The target was HsaB, the reductase subunit of a flavin-dependent monooxygenase from Pseudomonadota, with the sequence: MHHDFDRQALKKAFGGFPSGVTVVTTCRGETPVGFTVSSFTSVSLTPPLLLFCIDKGSDNIDTYRDADHFAVNVLAHDHANLSNRFATDMENRFDGVDWEMSALGNPLISGAVSQFDCTTHDIVDAGDHLIIIGLVVALDSNDTTSLGYYRGRYLELNA

The starting design was a 75-residue minibinder: SDEAVDEVLKGVDEFKARLIKRIVRFLRKKGAVEGQEAEMARRLKKLSEDEVEDIMVQLQLMPWQYEETLEKYLG

The two are predicted to dock like this:
């Protein structure tokens, strides 16, 4: 299939879509791990499915490809520091973070707008990314406003 | 090579060096620095720790824009 746009046009068009911010968490053995992701999407109510995407160039690719379970933690408006922490510090990410272990063995970040505890439902090879689909088996949420991200900037989303 | 990158990063603060290595690994996997990993590490080393951190955050949140992210900070 041929297309008549270049990479620059595609990237500009992708950048027109603002996002929320999540931290996707799991355990590697007994070690809690997490990384910051903007590519969360709700998928289905019946069954309850969500997804996130991970770039194959990510240092995290093998951890999440191999995980049988993970949690998605939707960050609140005042969590830009948590977003930066889980984007940048691989060894000490959970130090000083309020979290608790879910029944599936996933870290749940306290104060997140939503926490989704998931089993890995399916993984789709999608070009330079994987799409990881989770079956939601437990959740919690609150009425706190969410953290946004748009064109390199964190935004507070006001309803 | 990893050895050449490690040599460039001698004396760099541990946190900054880890971020530079992650950025270089990402770019290598994208085919964007084949054979030039040490030169990329040298360019990133000249940036402040805050600028290197901003690059890493943008690679996590908008990986498809990695070329534009680098251009913003490295020219």
């Amino acid at each position: 299939m041929h297309h008549d746009f270049d990479r620059q046009a595609l990237k500009k068009a992708f950048g027109g879509f603002p996002s929320g911010v999540t931290v996707v968490t799991t355990c590697r053995g007994e070690t809690p791990v997490g990384f910051t992701v903007s590519s969360f999407t709700s998928v289905s109510l019946t069954p309850p499915l969500l997804l996130f995407c991970i770039d194959k160039g990510s240092d995290n690719i093998d951890t999440y490809r191999d995980a049988d379970h993970f949690a998605v933690n939707v960050l609140a408006h005042d969590h830009a520091n948590l977003s930066n922490r889980f984007a940048t510090d691989m060894e000490n990410r959970f130090d000083g973070v309020d979290w608790e272990m879910s029944a599936l063995g996933n870290p749940l970040i306290s104060g997140a707008v939503s926490q989704f505890d998931c089993t890995t439902h399916d993984i789709v090879d999608a070009g330079d990314h994987l799409i990881i689909i989770g079956l939601v088996v437990a959740l919690d949420s609150n009425d706190t406003t969410s953290l946004g991200y748009y064109r390199g900037r964190y935004l507070e989303l006001n309803a | 090579s990893d050895e050449a990158v490690d040599e460039v990063l001698k004396g760099v603060d541990e946190f900054k060096a880890r971020l530079i290595k992650r950025i270089v690994r990402f770019l290598r996997k994208k085919g964007a620095v084949e054979g030039q990993e040490a030169e990329m590490a040298r360019r990133l080393k000249k940036l402040s720790e805050d600028e290197v951190e901003d690059i890493m955050v943008q690679l996590q949140l908008m990986p498809w824009q990695y070329e534009e992210t680098l251009e913003k900070y490295l020219g």

The site included an acidic patch (Asp55, Asp59, Asp128), a basic helix (Arg7, Lys11), a packing surface at Ala87 and Thr88, and the rings of Tyr149 and Tyr154. The binder's second helix faced the acidic patch, its fourth reached from Thr88 to the tyrosines, and a loop led into its fifth, opposite the basic helix. All structures and binding effects described here were computed, not measured.

The first mutant changed lysine 29 to arginine and methionine 62 to phenylalanine, and was a poorer predicted binder than the starting design, which remained the template. Binder Lys29 had rested against target Gly57, and Met62 against target Tyr149, Arg151 and Gly152. A rigid ring may have fitted less easily than flexible methionine, but the mutant could not be placed reliably on the target.

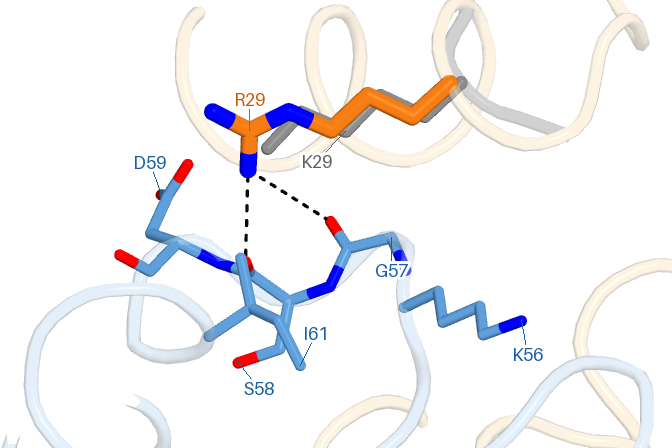
Lysine 29 to arginine near target Gly57 and Asp59, with the old side chain gray, the new one orange and target residues blue. These views use one predicted model apiece and draw its polar contacts as dashes; the description keeps to bonds found in a majority of the models.

Changing valine 57 to isoleucine and tryptophan 64 to arginine was predicted to improve binding greatly. With one more carbon, Ile57 kept valine's contacts with target Asn84 and Ala87 and also reached Thr88. In the loop, Trp64 had lain against target Lys11 and Phe14, whereas Arg64 lay against Phe14 and His129, and binder Gln65 gained a hydrogen bond to the target's Lys11 backbone. Fuller packing, a better-seated loop or both could explain the gain. This mutant became the template.

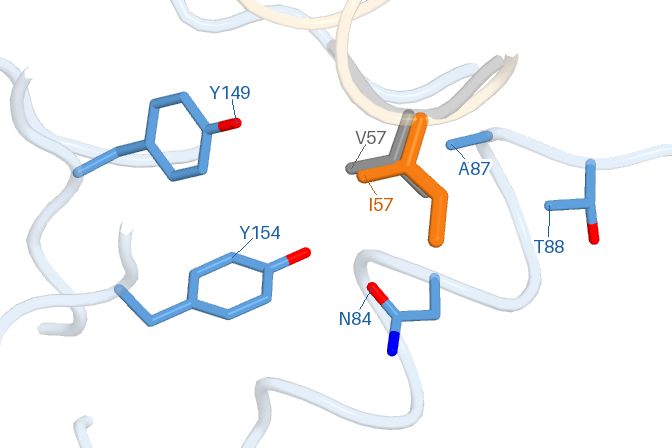
Valine 57 to isoleucine beside target Asn84, Ala87 and Thr88.

Swapping arginine 18 to serine and arginine 22 to histidine gave a far poorer predicted binder. Ser18 lost arginine's contact with target Asp89. Arg22 had joined two parts of the target, forming a salt bridge with Asp59 and hydrogen bonds to the backbone of Ala87 and Thr88. His22 hydrogen-bonded only to Asp59, probably because it was too short to span the gap.

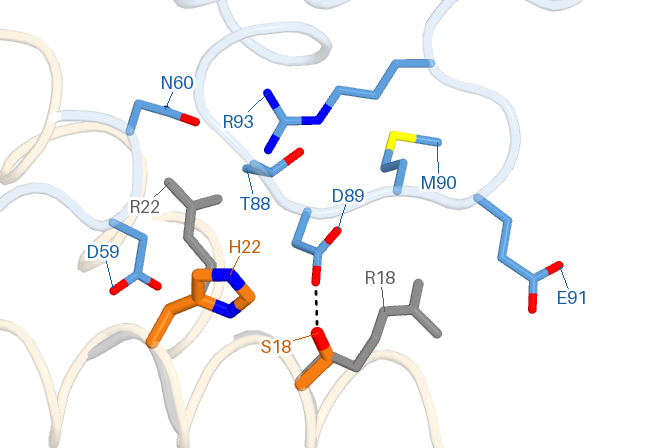
Arginine 18 to serine and arginine 22 to histidine, with target Asp59, Thr88 and Asp89.

Lysine 29 to arginine, now paired with arginine 64 to glutamine, was predicted to impair binding severely. Yet Arg29 added a salt bridge to target Asp59 and hydrogen bonds to the Gly57 and Ser58 backbone, while Gln64 still touched target Phe14 and His129. These contacts did not explain the loss, a reminder that extra bonds in a model need not mean a better design.

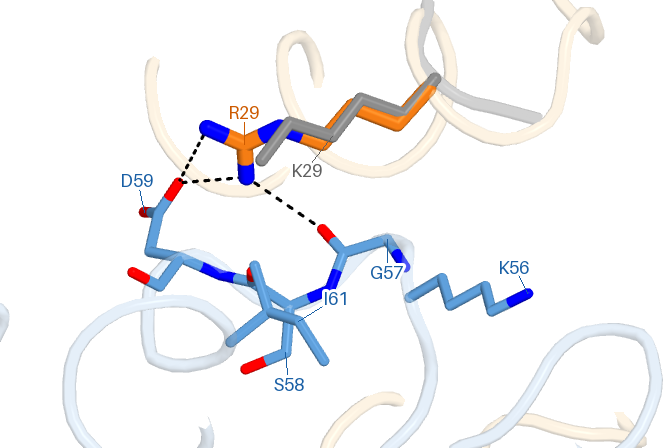
Lysine 29 to arginine alongside target Gly57, Ser58 and Asp59.

The mutant carrying lysine 29 to serine and glutamate 53 to leucine was a much poorer predicted binder. The short Ser29 only grazed target Gly57, while Leu53 met target Thr88 as glutamate had. Binder Gln60 and Tyr66 gained hydrogen bonds to target Thr36 and Arg7, respectively. The loss of lysine's packing may have mattered, but the contacts gave no clear account of so large a decline.

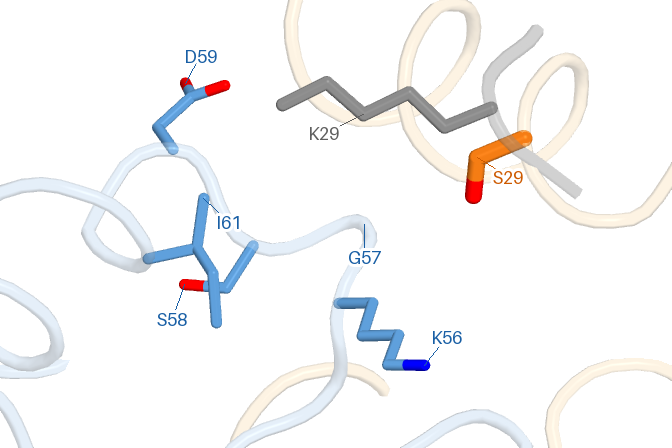
Lysine 29 to serine opposite the target loop from Lys56 to Asp59.

Together, arginine 18 to leucine and glutamate 68 to serine were predicted to impair binding sharply, and no dependable complex emerged. In the template, Arg18 touched target Asp89, while Glu68 made a hydrogen bond to target Gln8 and a salt bridge with Lys11. Each swap removed a charge complementary to its surroundings, so either could have been responsible.

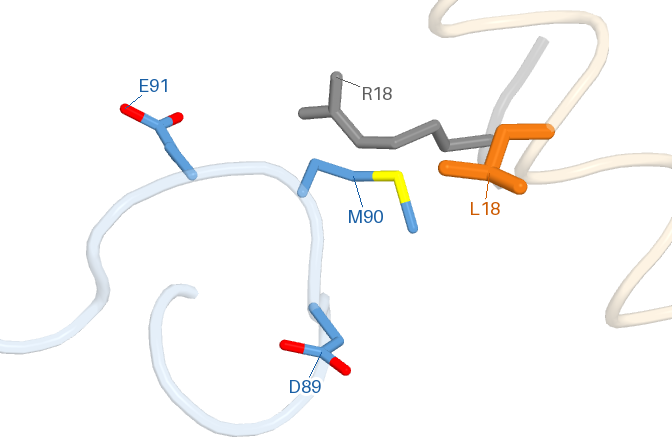
Arginine 18 to leucine near target Asp89, Met90 and Glu91.

Changing arginine 25 to aspartate and phenylalanine 26 to tryptophan produced a far poorer predicted binder. Trp26 covered target Asp55 and Gly57 just as phenylalanine had, but Asp25 lost the salt bridge to target Asp59 and found no stable partner. Placing a negative charge opposite the acidic patch was the likelier cause, although the larger ring was not tested alone.

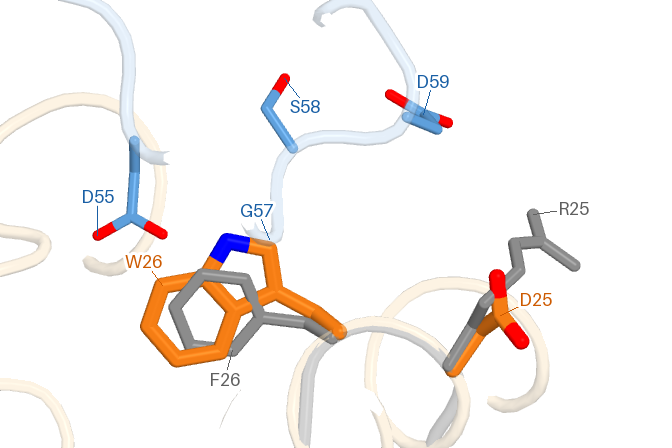
Arginine 25 to aspartate and phenylalanine 26 to tryptophan, with target Asp55, Gly57 and Asp59.

Arginine 22 to glutamate with arginine 25 to isoleucine was predicted to impair binding greatly, leaving the binder's position uncertain. Both arginines had formed salt bridges with target Asp59. The swaps removed both positive charges and introduced a carboxylate, which would be expected to repel Asp59 and could not donate arginine's hydrogen bonds to the target backbone.

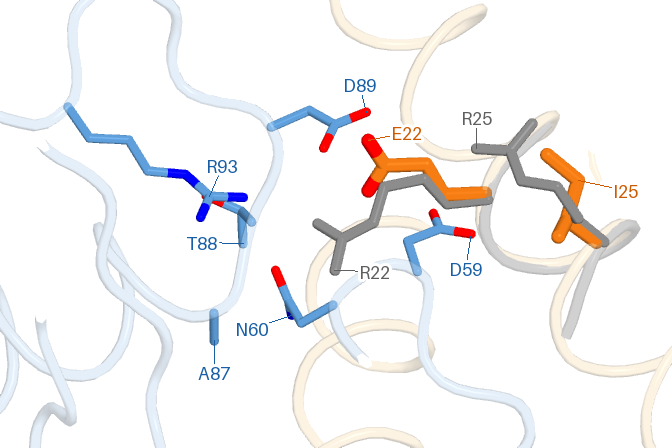
Arginine 22 to glutamate and arginine 25 to isoleucine, overlaid on the template's pose near target Asp59, Ala87 and Thr88.

The next mutant combined glutamine 58 to leucine with arginine 64 to serine and was a much poorer predicted binder, with no trustworthy placement. Gln58 had only brushed target Tyr149, whereas Arg64 had lain along target Phe14 and His129. Serine was probably too small to cover that surface, though a cost from Leu58 could not be excluded.

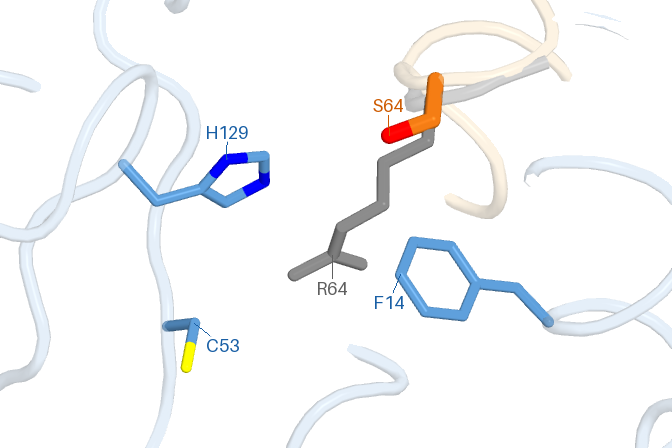
Arginine 64 to serine beside target Phe14, Cys53 and His129.

Swapping lysine 30 to proline and glutamate 68 to lysine was predicted to impair binding severely. No reliable structure resulted, but the original residues had formed salt bridges with target Asp55 and Lys11, respectively. Proline lacks both a charge and the backbone NH that a helix uses for hydrogen bonding, and Lys68 would have faced a like charge.

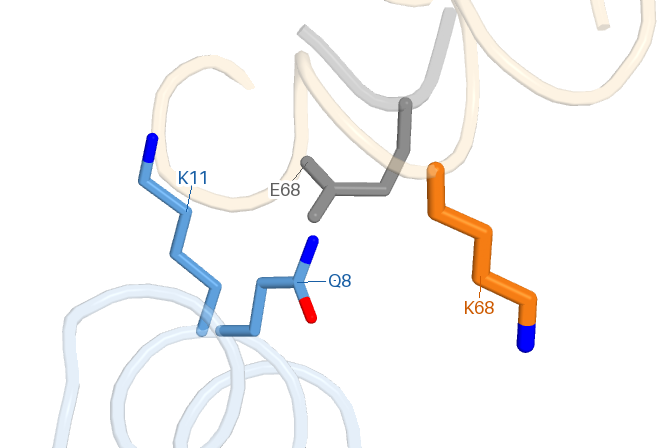
Glutamate 68 to lysine next to target Gln8 and Lys11.

With phenylalanine 26 to histidine and leucine 61 to alanine, the design became a far poorer predicted binder whose orientation was unresolved. Leu61, at the end of the fourth helix, had nestled among target Thr36, Ser38, Tyr149 and Tyr154, with a backbone hydrogen bond to Ser38. Alanine would leave much of that space empty, while the more polar His26 may have sat less well on target Asp55 and Gly57.

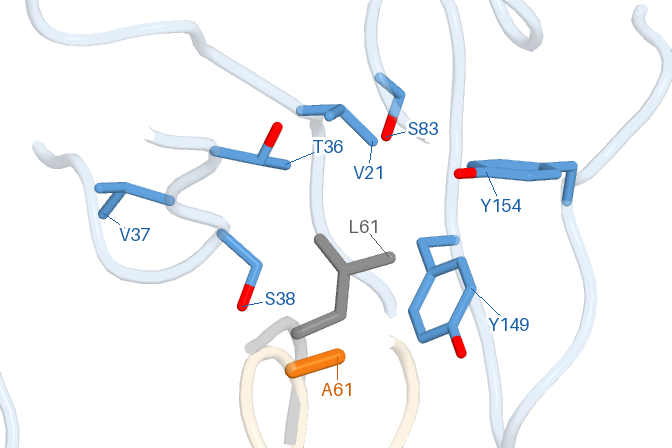
Leucine 61 to alanine, overlaid on the template's pose among target Thr36, Ser38, Tyr149 and Tyr154.

Glutamate 14 to alanine plus leucine 61 to glutamate was predicted to impair binding greatly and gave no convincing complex. Binder Glu14 had made no lasting contact with the target, so suspicion fell mainly on position 61. Burying a carboxylate against the target's tyrosines would strip away its water without offering a compensating charge.

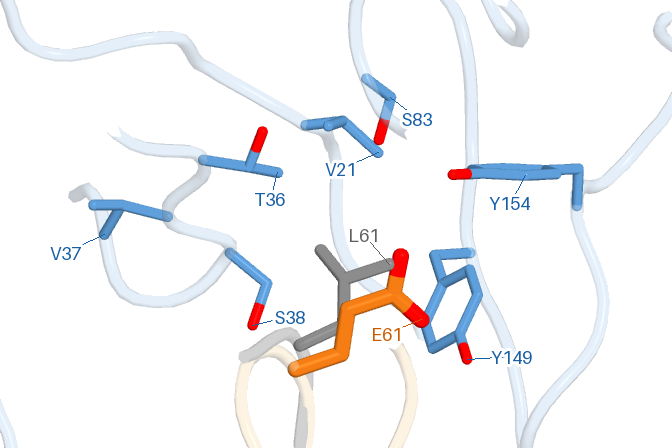
Leucine 61 to glutamate, overlaid on the template's pose near target Val21, Tyr149 and Tyr154.

Changing glutamate 14 to lysine and phenylalanine 15 to isoleucine left predicted binding essentially unchanged, and the template was kept. Binder position 14 still had no steady partner, Ile15 lost phenylalanine's contact with target Asp89, and binder Glu53 no longer touched target Thr88. These peripheral contacts apparently contributed little.

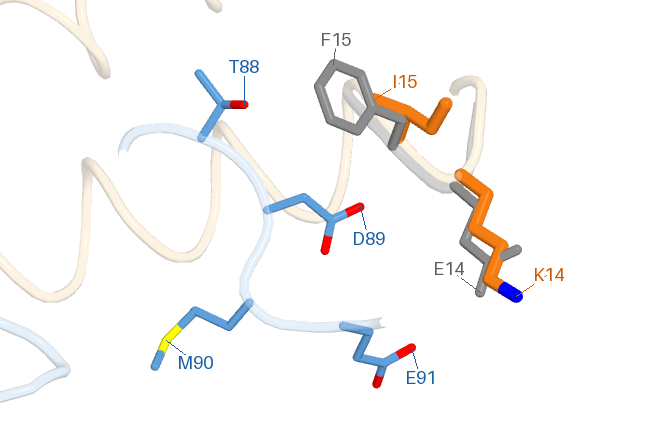
Glutamate 14 to lysine and phenylalanine 15 to isoleucine, with target Thr88 through Glu91.

The mutant with arginine 22 to phenylalanine and leucine 61 to tyrosine was a much poorer predicted binder and could not be positioned with confidence. Phenylalanine could supply neither the salt bridge to target Asp59 nor the hydrogen bonds to Ala87 and Thr88. Tyrosine may also have been too bulky for the space that leucine occupied.

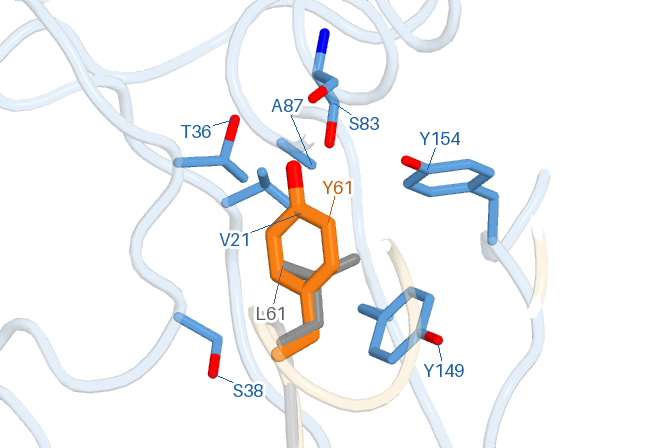
Leucine 61 to tyrosine, overlaid on the template's pose among target Thr36, Ser83, Tyr149 and Tyr154.

Lysine 30 to glutamine and leucine 61 to isoleucine were together predicted to impair binding sharply, with no well-defined complex. Neutral glutamine could not keep the salt bridge to target Asp55. Isoleucine matches leucine in size but branches nearer the backbone, so shape may have mattered against the target's tyrosines. The two effects could not be separated.

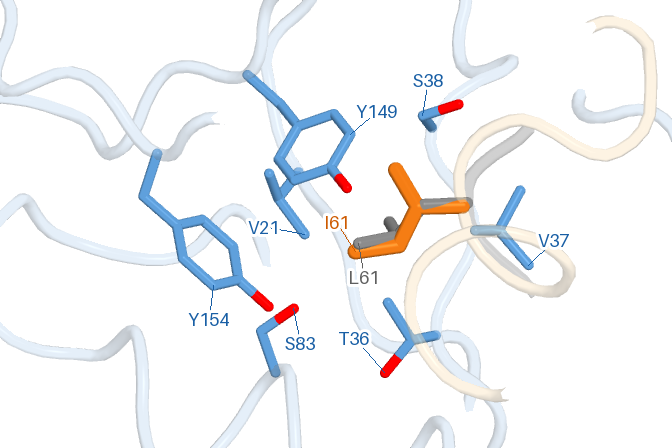
Leucine 61 to isoleucine beside target Thr36, Ser38, Tyr149 and Tyr154.

Swapping methionine 62 to glutamate and glutamate 68 to aspartate gave a better predicted binder. Glu62 gave up methionine's contacts with target Arg151 and Gly152, but stayed against Tyr149 and added a hydrogen bond to it. The shorter Asp68 kept the salt bridge with target Lys11 while losing its packing there and the bond to Gln8. Binder Gln65 and Glu67 gained packing on target Lys11 and Arg7, respectively. The new hydrogen bond or a closer fit to the basic helix may have helped, and both swaps entered the template.

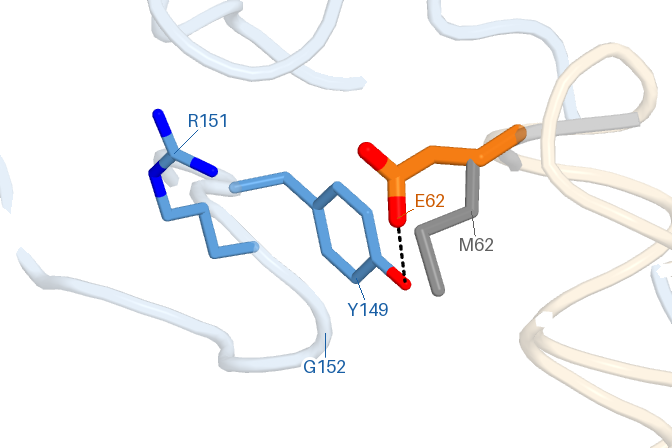
Methionine 62 to glutamate near target Tyr149, Arg151 and Gly152.

On this template, arginine 25 to lysine with methionine 56 to leucine was predicted to impair binding greatly. Lys25 retained the salt bridge with target Asp59, and Leu56 still leaned on target Thr88, so the contacts offered no explanation. Even chemically conservative swaps could carry a large predicted cost.

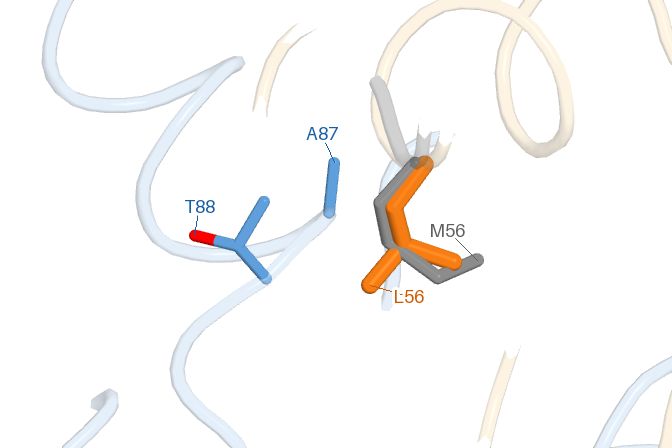
Methionine 56 to leucine beside target Ala87 and Thr88.

Changing leucine 61 to lysine and aspartate 68 to lysine yielded a far poorer predicted binder with no credible placement. Leu61 had been surrounded by target Val21, Thr36, Tyr149 and Tyr154, probably an unfavorable setting for a charge. Lys68 would also have turned the attraction to target Lys11 into repulsion.

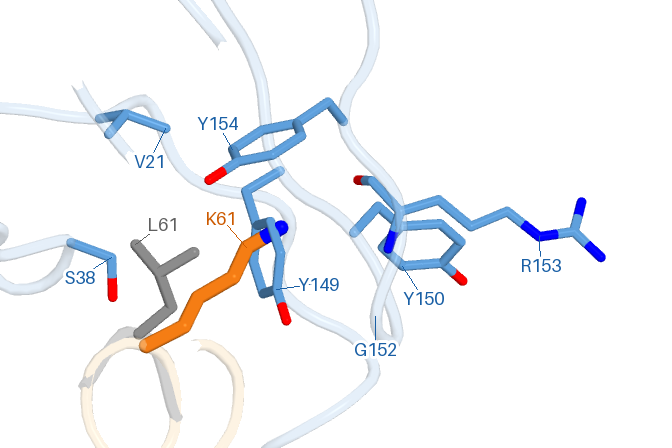
Leucine 61 to lysine, overlaid on the template's pose near target Val21, Tyr149 and Tyr154.

The best design overall carried valine 57 to isoleucine, methionine 62 to glutamate, tryptophan 64 to arginine and glutamate 68 to aspartate. It was a far better predicted binder than the starting design, and its interface was modelled with confidence.

Its sequence was: SDEAVDEVLKGVDEFKARLIKRIVRFLRKKGAVEGQEAEMARRLKKLSEDEVEDIMIQLQLEPRQYEDTLEKYLG

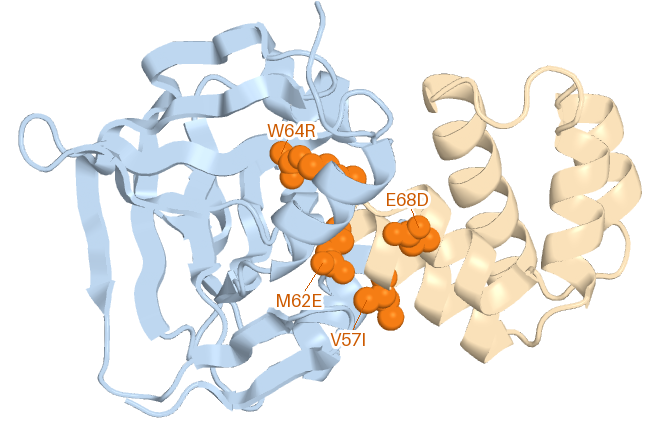
The final complex, with the target pale blue, the binder pale orange and the side chains that differ from the start as orange spheres.

The predictions favored a binder that matched the target's charges on either side of a closely packed center. Opposite the acidic patch, they favored long, positive side chains: binder Arg22 linked target Asp59 to the Ala87 and Thr88 backbone, Arg25 also paired with Asp59, and Lys30 paired with target Asp55 and Asp128. Opposite target Arg7 and Lys11, the favored designs had acidic residues at binder positions 67 and 68.

In the center, the predictions favored binder Leu61 against the target's tyrosines, with Met56 and Ile57 on target Thr88. In the binder's loop, they favored Glu62 as a hydrogen-bond partner for target Tyr149 and the long Arg64 against target Phe14 and His129. Binder positions 14 and 15 tolerated the swaps tried.

The predictions disfavored every mutant that replaced binder Arg22, Arg25, Lys29, Lys30 or Leu61, shortened Arg64, or removed the negative charge at position 68. Because all swaps came in pairs, these preferences remained inferences, best supported at positions 22, 25, 61 and 68, where several different replacements told a consistent story.